User: The target is a type II toxin-antitoxin system HicA family toxin from Methanomicrobiales.

Target sequence: MKFPHDVPQRKVLKAPGALRFEVVRRANHIALVRNNPGGTTTPLTMPNHPKLKGPTLRSICTQAGIPREEFLRVYEQS

Starting minibinder: SIKAIIKEFKKKAEKLVKEMKKAKKANPGDYDKIDDIEEEILDKLNKEFKKAQKKAGKLNEAIFDIQGDAQDEILADD

Predicted complex (target, then binder):
Amino acid sequence: MKFPHDVPQRKVLKAPGALRFEVVRRANHIALVRNNPGGTTTPLTMPNHPKLKGPTLRSICTQAGIPREEFLRVYEQS
Amino acid sequence: SIKAIIKEFKKKAEKLVKEMKKAKKANPGDYDKIDDIEEEILDKLNKEFKKAQKKAGKLNEAIFDIQGDAQDEILADD
């Protein structure tokens, strides 16, 4: 399965949002954080671009611990 | 100190960016190999980022910025 290209930012944010990532900063980059059960946190950084490319989507999945298939499923349901 | 943590992470991020640039130079047109190396280097960056945020004791904006800038350099199409 290949990541799509030129994906609108709002669609890219759906999978992290479903996994409870919250935007904490919007500047040149978007910073997101998920507060995990047990008190740990998972940070995620992505470019603040209107559209995002495949390599960026891969990086988001790796940072968030989202399997590629799960990301694509959530993206296609948007 | 927070300044020392930020400085250490920046140096590690810069080293990973240099490693990625060297890999792209060494493997021109080998997109499958470059994608694999990007994933590996982004994993290393994410591990160092998590260590730096943990040492800082809270989410630090400079550490987010350093990670975002490094991601842009690693993912750049040059």

All structures and binding outcomes here are computed predictions, not laboratory measurements. What does the binder change Gln67Leu do?

Advisor: Gln67, in helix 3, has no assignable partners because the starting design lacks a reliable placement on the target. The candidate ranks worse. It also lacks a reliable placement, so contacts cannot explain the result.

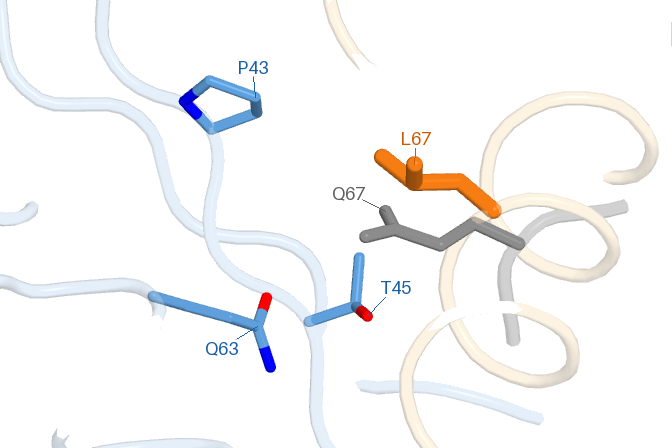
Gln67Leu, with the old side chain gray, the new one orange, and target Pro43, Thr45 and Gln63 blue. The close-ups each come from a single predicted structure, whose polar contacts are dashed; a bond that most other predictions lack is treated as absent in the text.

User: What about Gln71Tyr, a turn further along?

Advisor: Gln71 likewise has no dependable contacts. Tyrosine is predicted to impair binding, and the docking stays uncertain. The starting design remains the baseline.

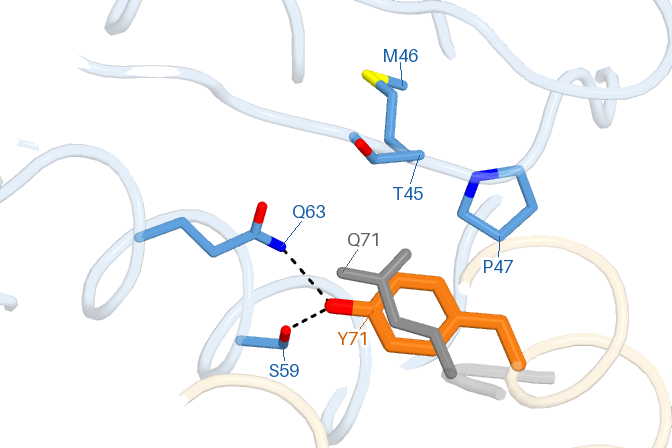
Gln71Tyr with target Thr45, Met46 and Pro47.

User: And Glu38Gln and Lys50Leu in helix 2, with Gly68His and Asp69His in helix 3?

Advisor: None of the four original residues has a defined partner. This candidate ranks worse, again without a trustworthy arrangement to interpret.

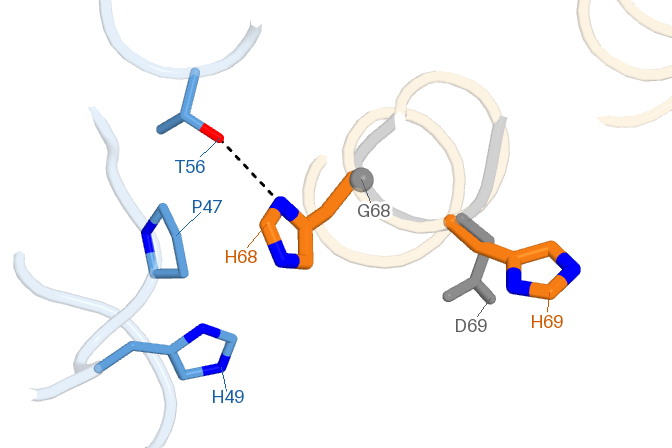
Gly68His and Asp69His with target Pro47, His49 and Thr56, the old binder overlaid on the new pose.

User: How does Asp69Ser with Gln71Arg fare?

Advisor: What these two helix 3 residues touch is unknown in the baseline. The pair is predicted to be deleterious, and the binder's position remains unresolved.

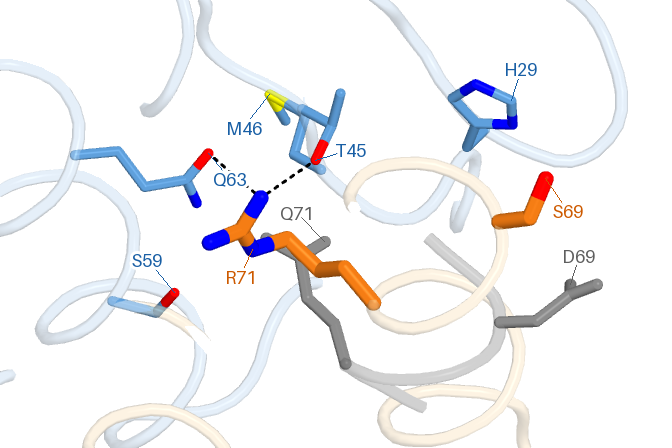
Gln71Arg and Asp69Ser with target His29, Thr45 and Gln63.

User: What happens with Asp35Glu?

Advisor: Asp35, in helix 2, has no established contact. The candidate ranks better and becomes the baseline. The binder now has a credible placement, with Glu35 resting against target Pro55. Glutamate keeps the charge and adds one methylene, which may help it reach the proline ring.

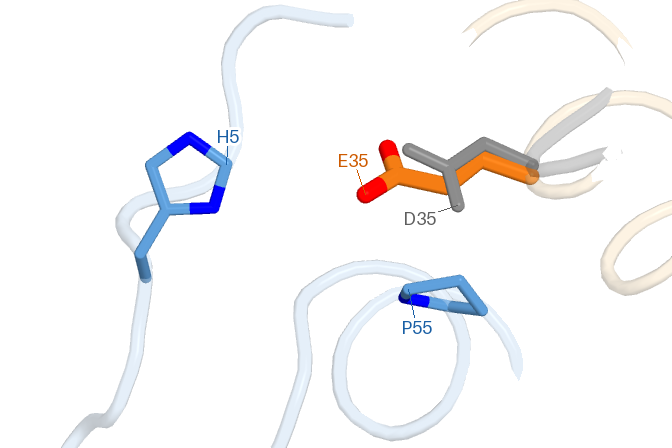
Asp35Glu with target His5 and Pro55, the old binder overlaid on the new pose.

User: What about Glu39Trp, Phe64Trp, Gly68Pro and Asp69His together?

Advisor: Glu39 in helix 2 lies against target Pro55 and forms a salt bridge with target Arg58. In helix 3, Phe64 contacts target Ala31 and Pro43, while the backbones of Gly68 and Asp69 hydrogen-bond to target His29. The candidate ranks far worse and loses its defined placement. Lost charge pairing, bulky indoles and a helix-disrupting proline are all plausible causes.

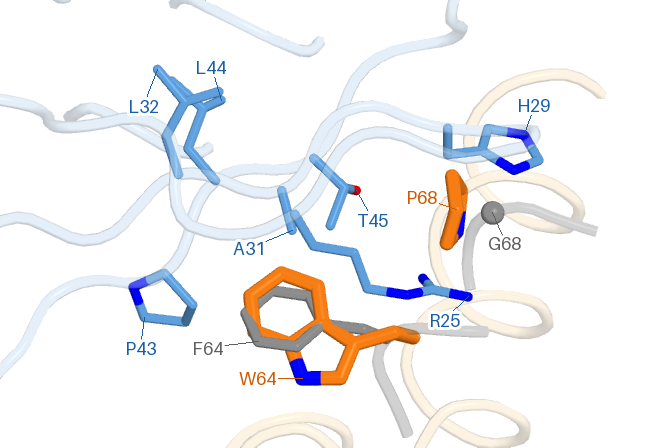
Phe64Trp and Gly68Pro with target His29, Ala31 and Pro43.

User: And Asn46Tyr with Gln71Thr?

Advisor: Asn46 in helix 2 hydrogen-bonds to target Ser59 and touches target Gln63; Gln71 bonds to the backbone of target Thr45. This candidate is predicted to bind more weakly. Tyr46 bonds to the target backbone at Pro43 and Gln63, but Thr71 finds no lasting partner, and binder Glu35 and Glu38 leave target Pro55. Threonine may be too short, or tyrosine may shift the binder.

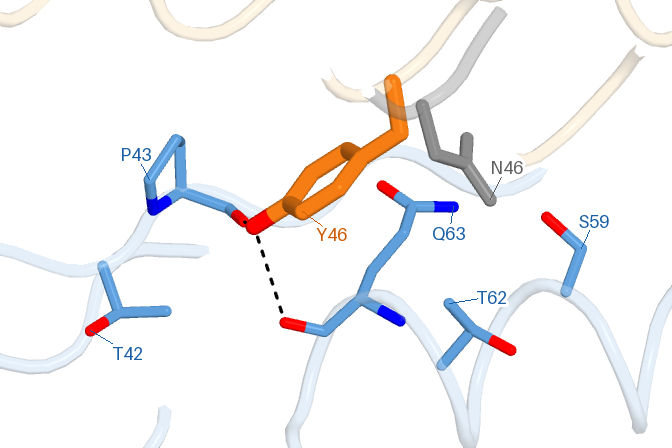
Asn46Tyr with target Pro43, Ser59 and Gln63.

User: What do Phe49Ile and Phe64Tyr do?

Advisor: Phe49 in helix 2 and Phe64 in helix 3 both lean on target Pro43, with Phe64 also reaching target Ala31. The pair is predicted to impair binding severely, and no reliable docking remains. Reshaping one hydrophobic side chain and adding a hydroxyl to the other may spoil the fit on this nonpolar patch.

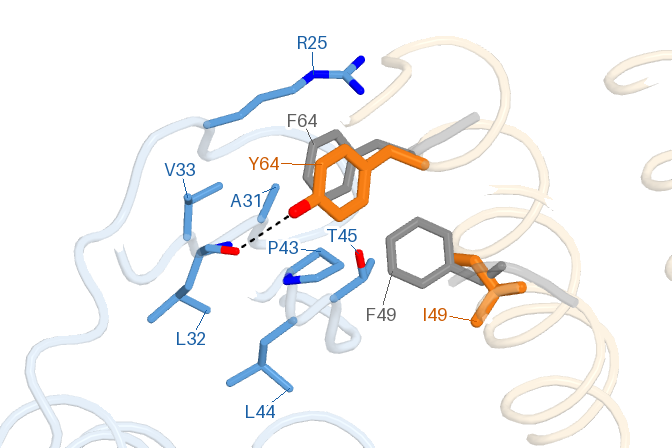
Phe64Tyr and Phe49Ile with target Ala31, Val33 and Pro43.

User: How about Phe64Met with Asp72Asn?

Advisor: Phe64 covers target Ala31 and Pro43, and Asp72, also in helix 3, hydrogen-bonds to target His29. The candidate is predicted to bind more tightly, so both changes join the baseline. Met64 meets target Thr45, Asn72 bonds to the backbone of target Asn28, and binder Gln71 gains a hydrogen bond to Thr45. Flexible methionine may help the helix settle on the target's strands, though neither change is tested alone.

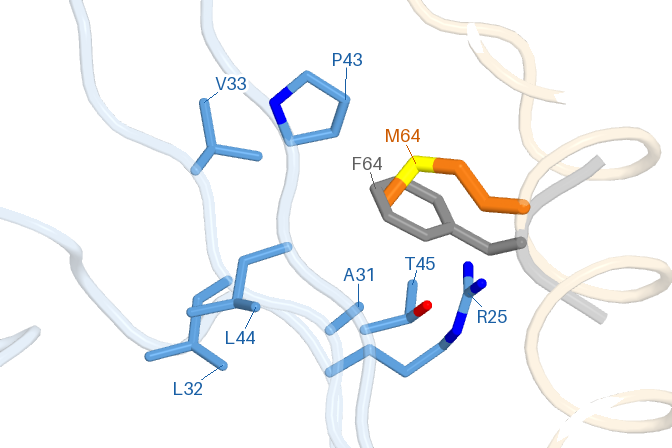
Phe64Met with target Ala31, Pro43 and Thr45.

User: What about Asn46Asp, Gln53Ser, Leu59Ser and Gln67Asn?

Advisor: Three of these only graze the target: Asn46 at Thr62 and Gln63, Gln53 in helix 2 at Pro43, and Gln67 at Thr45 and Gln63. The loop residue Leu59 sits against target Val33 and Pro43. The set is predicted to be beneficial, and all four carry forward.

Asp46 hydrogen-bonds to target Ser59, binder Ser59 to target Thr41, and Asn67 to target Thr45, while Ser53 nestles against target Pro43. Pairing short polar groups with target hydroxyls may outweigh the loss of Glu39's salt bridge to target Arg58.

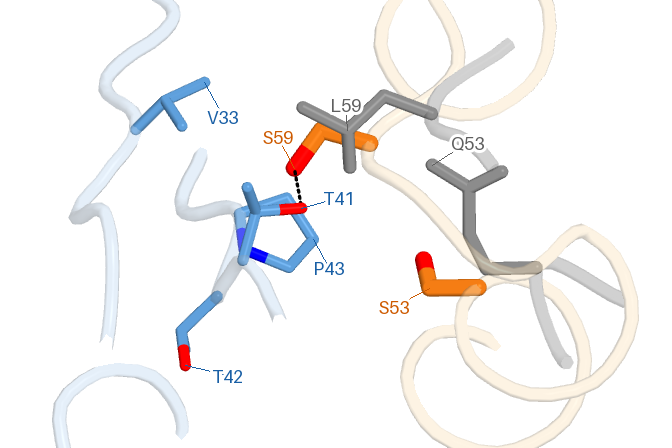
Leu59Ser and Gln53Ser with target Val33, Thr41 and Pro43.

User: And Asp46Asn, Ser53Gln, Ser59Asp and Asn72Gln?

Advisor: The first three hold the contacts just described, and Asn72 bonds to the backbone of target Asn28. This candidate ranks worse. Gln72 adds bonds to target Asn48 and His49, and Asp59 still bonds to target Thr41, but Asn46 and Gln53 make only glancing contact, and Met64 leaves target Ala31 and Val33. Those central losses probably outweigh the gains on the target's loops.

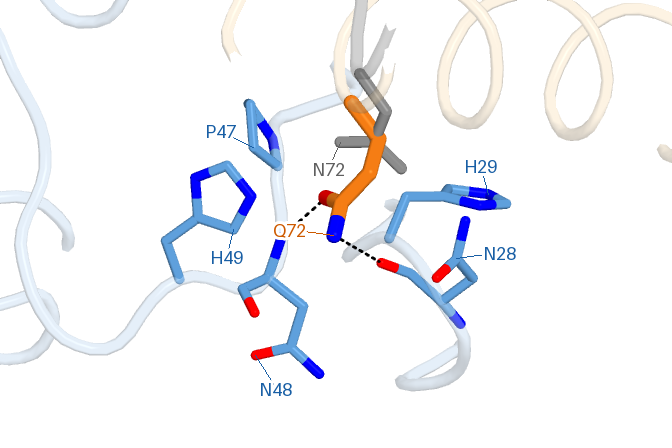
Asn72Gln with target Asn28, Asn48 and His49.

User: What does Asp43Trp with Met64Thr do?

Advisor: Asp43 in helix 2 forms a salt bridge with target Arg58, while Met64 spans target Ala31, Val33, Pro43 and Thr45. Binding is predicted to be worse. Trp43 has no consistent partner, and Thr64 retains only Thr45. Both the missing charge pair and the reduced hydrophobic coverage could contribute.

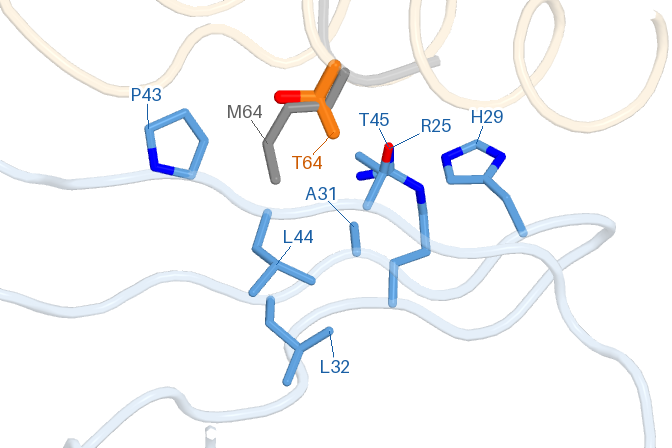
Met64Thr with target Ala31, Pro43 and Thr45.

User: What about Phe49Tyr alone?

Advisor: Phe49 rests on target Pro43. The change is predicted to be strongly deleterious. Tyr49 keeps that contact and hydrogen-bonds to target Thr45, but Asp46 leaves target Thr62, and binder Ser59 loses its contact with target Val33 and its backbone bond to target Thr41. Accommodating the hydroxyl seems to displace other parts of the interface.

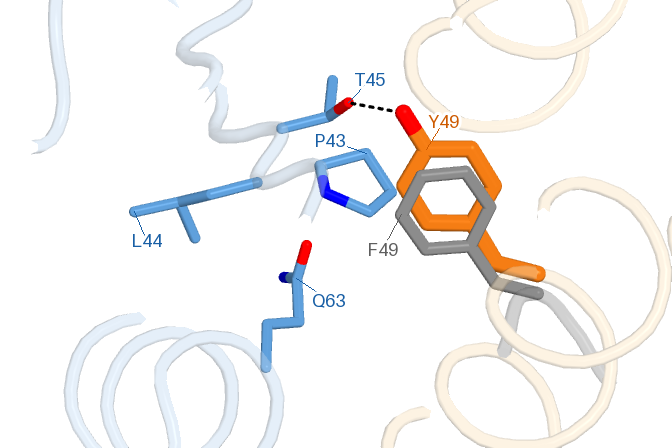
Phe49Tyr with target Pro43 and Thr45.

User: And Asp46Gln?

Advisor: Asp46 hydrogen-bonds to target Ser59 and touches target Thr62. The candidate ranks much worse. Gln46 keeps both contacts and adds target Gln63, yet binder Gln71 switches from target Thr45 and Met46 to target Ser59 and Gln63. The longer, neutral side chain may rearrange the polar network, drawing Gln71 off the target strand.

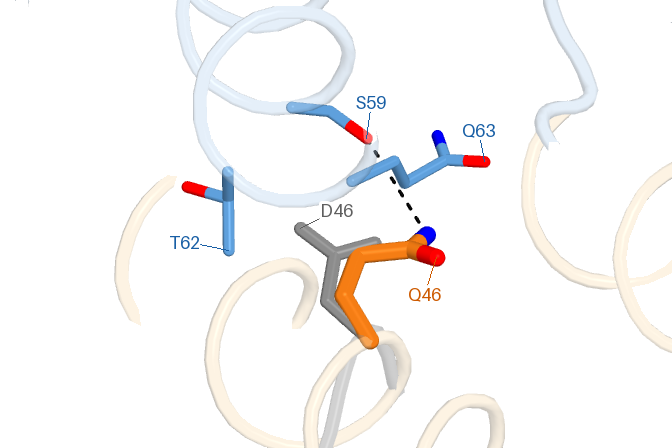
Asp46Gln with target Ser59, Thr62 and Gln63.

User: How do Asn67Phe and Gln71Leu fare?

Advisor: Both amides hydrogen-bond to target Thr45, and Gln71 also bonds to the target backbone at Thr45 and Met46. The candidate is predicted to bind far more weakly. Phe67 touches target Thr45 and Gln63, and Leu71 lies along target Thr45, Met46 and Pro47. Neither side chain can replace the hydrogen bonds, so they likely bury polar groups without partners.

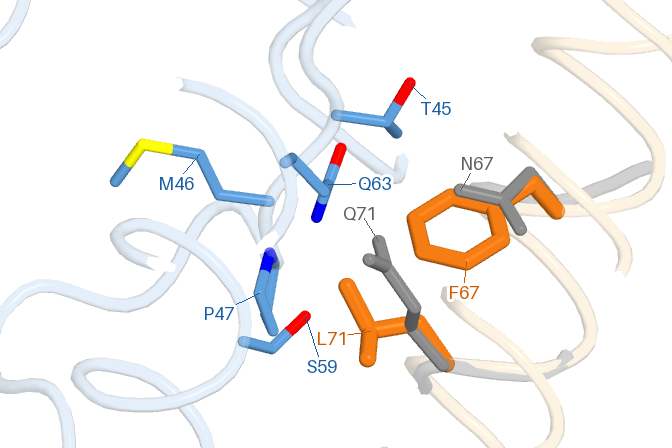
Gln71Leu and Asn67Phe with target Thr45, Met46, Pro47 and Gln63.

User: What about Asn67Glu?

Advisor: Asn67 hydrogen-bonds to target Thr45. Glutamate is predicted to impair binding. It touches Thr45 without bonding, Gln71 loses its bond to that side chain, and Asp43 loses its salt bridge to target Arg58. Being longer and unable to donate a hydrogen bond, glutamate probably fits this network poorly.

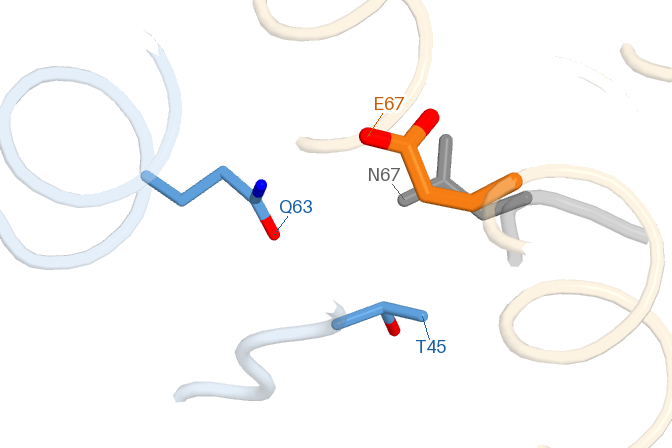
Asn67Glu with target Thr45 and Gln63.

User: And Lys47Ala with Asn60Leu?

Advisor: Neither Lys47 in helix 2 nor Asn60 in helix 3 consistently touches the target. The pair is predicted to improve binding and enters the baseline. Ala47 still has no regular partner, while Leu60 settles on target Pro43 and binder Ser59 releases target Val33 and Thr41. Extra hydrophobic cover on the proline is a likely reason, though alanine's preference for helices may also help.

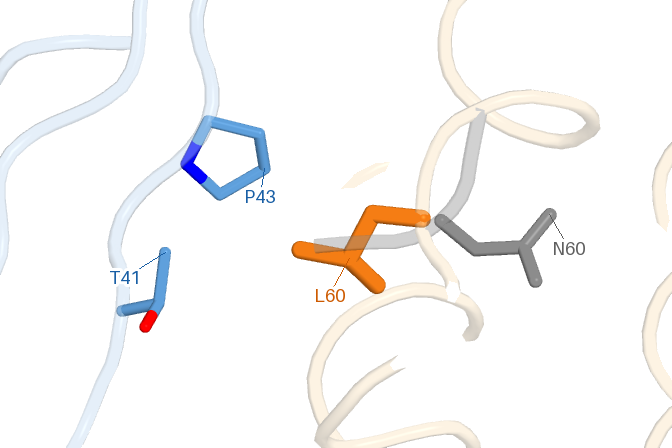
Asn60Leu with target Thr41 and Pro43.

User: Which design ranks best overall?

Advisor: That latest baseline, which ranks far better than the start and has a confidently predicted interface. It carries Asp35Glu, Asn46Asp, Lys47Ala, Gln53Ser, Leu59Ser, Asn60Leu, Phe64Met, Gln67Asn and Asp72Asn.

Final sequence: SIKAIIKEFKKKAEKLVKEMKKAKKANPGDYDKIEDIEEEILDKLDAEFKKASKKAGKSLEAIMDINGDAQNEILADD

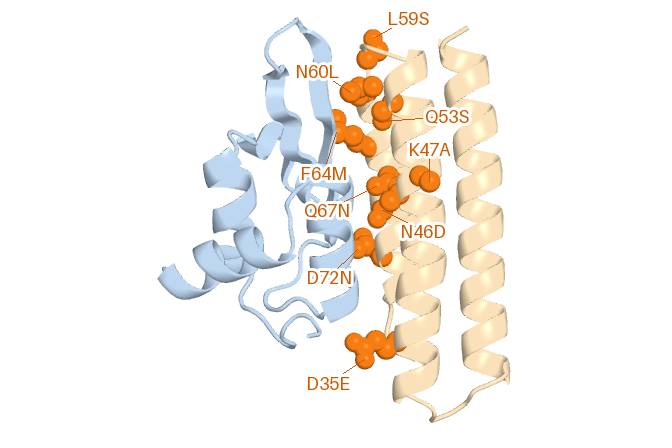
The whole final complex, with the target pale blue, the binder pale orange, and side chains that differ from the start as orange spheres.

User: What does this target want from a binder?

Advisor: The predictions favor nonpolar cover on the target's strands: binder Phe49, Leu60 and Met64 surround target Pro43, with small Ser53 alongside and the methionine extending to target Ala31 and Val33. Nearby, they favor closely fitted polar groups, with Asn67 and Gln71 bonding to target Thr45, Gln71 also to the target backbone, and short Asp46 to target Ser59. Acidic residues meet the target's basic ones: Glu35 pairs with Lys2, Glu38 and Asp77 with Lys53, Asp43 with Arg58, and Asp65 with Arg25.

In the binder, they disfavor tyrosine at 49, glutamine at 46 and glutamate at 67. Combined changes also argue against hydrophobic replacements at 67 and 71, tryptophan, tyrosine or threonine at 64, and proline within helix 3. An added contact is not expected to help if it disturbs the fit around target Pro43 and Thr45.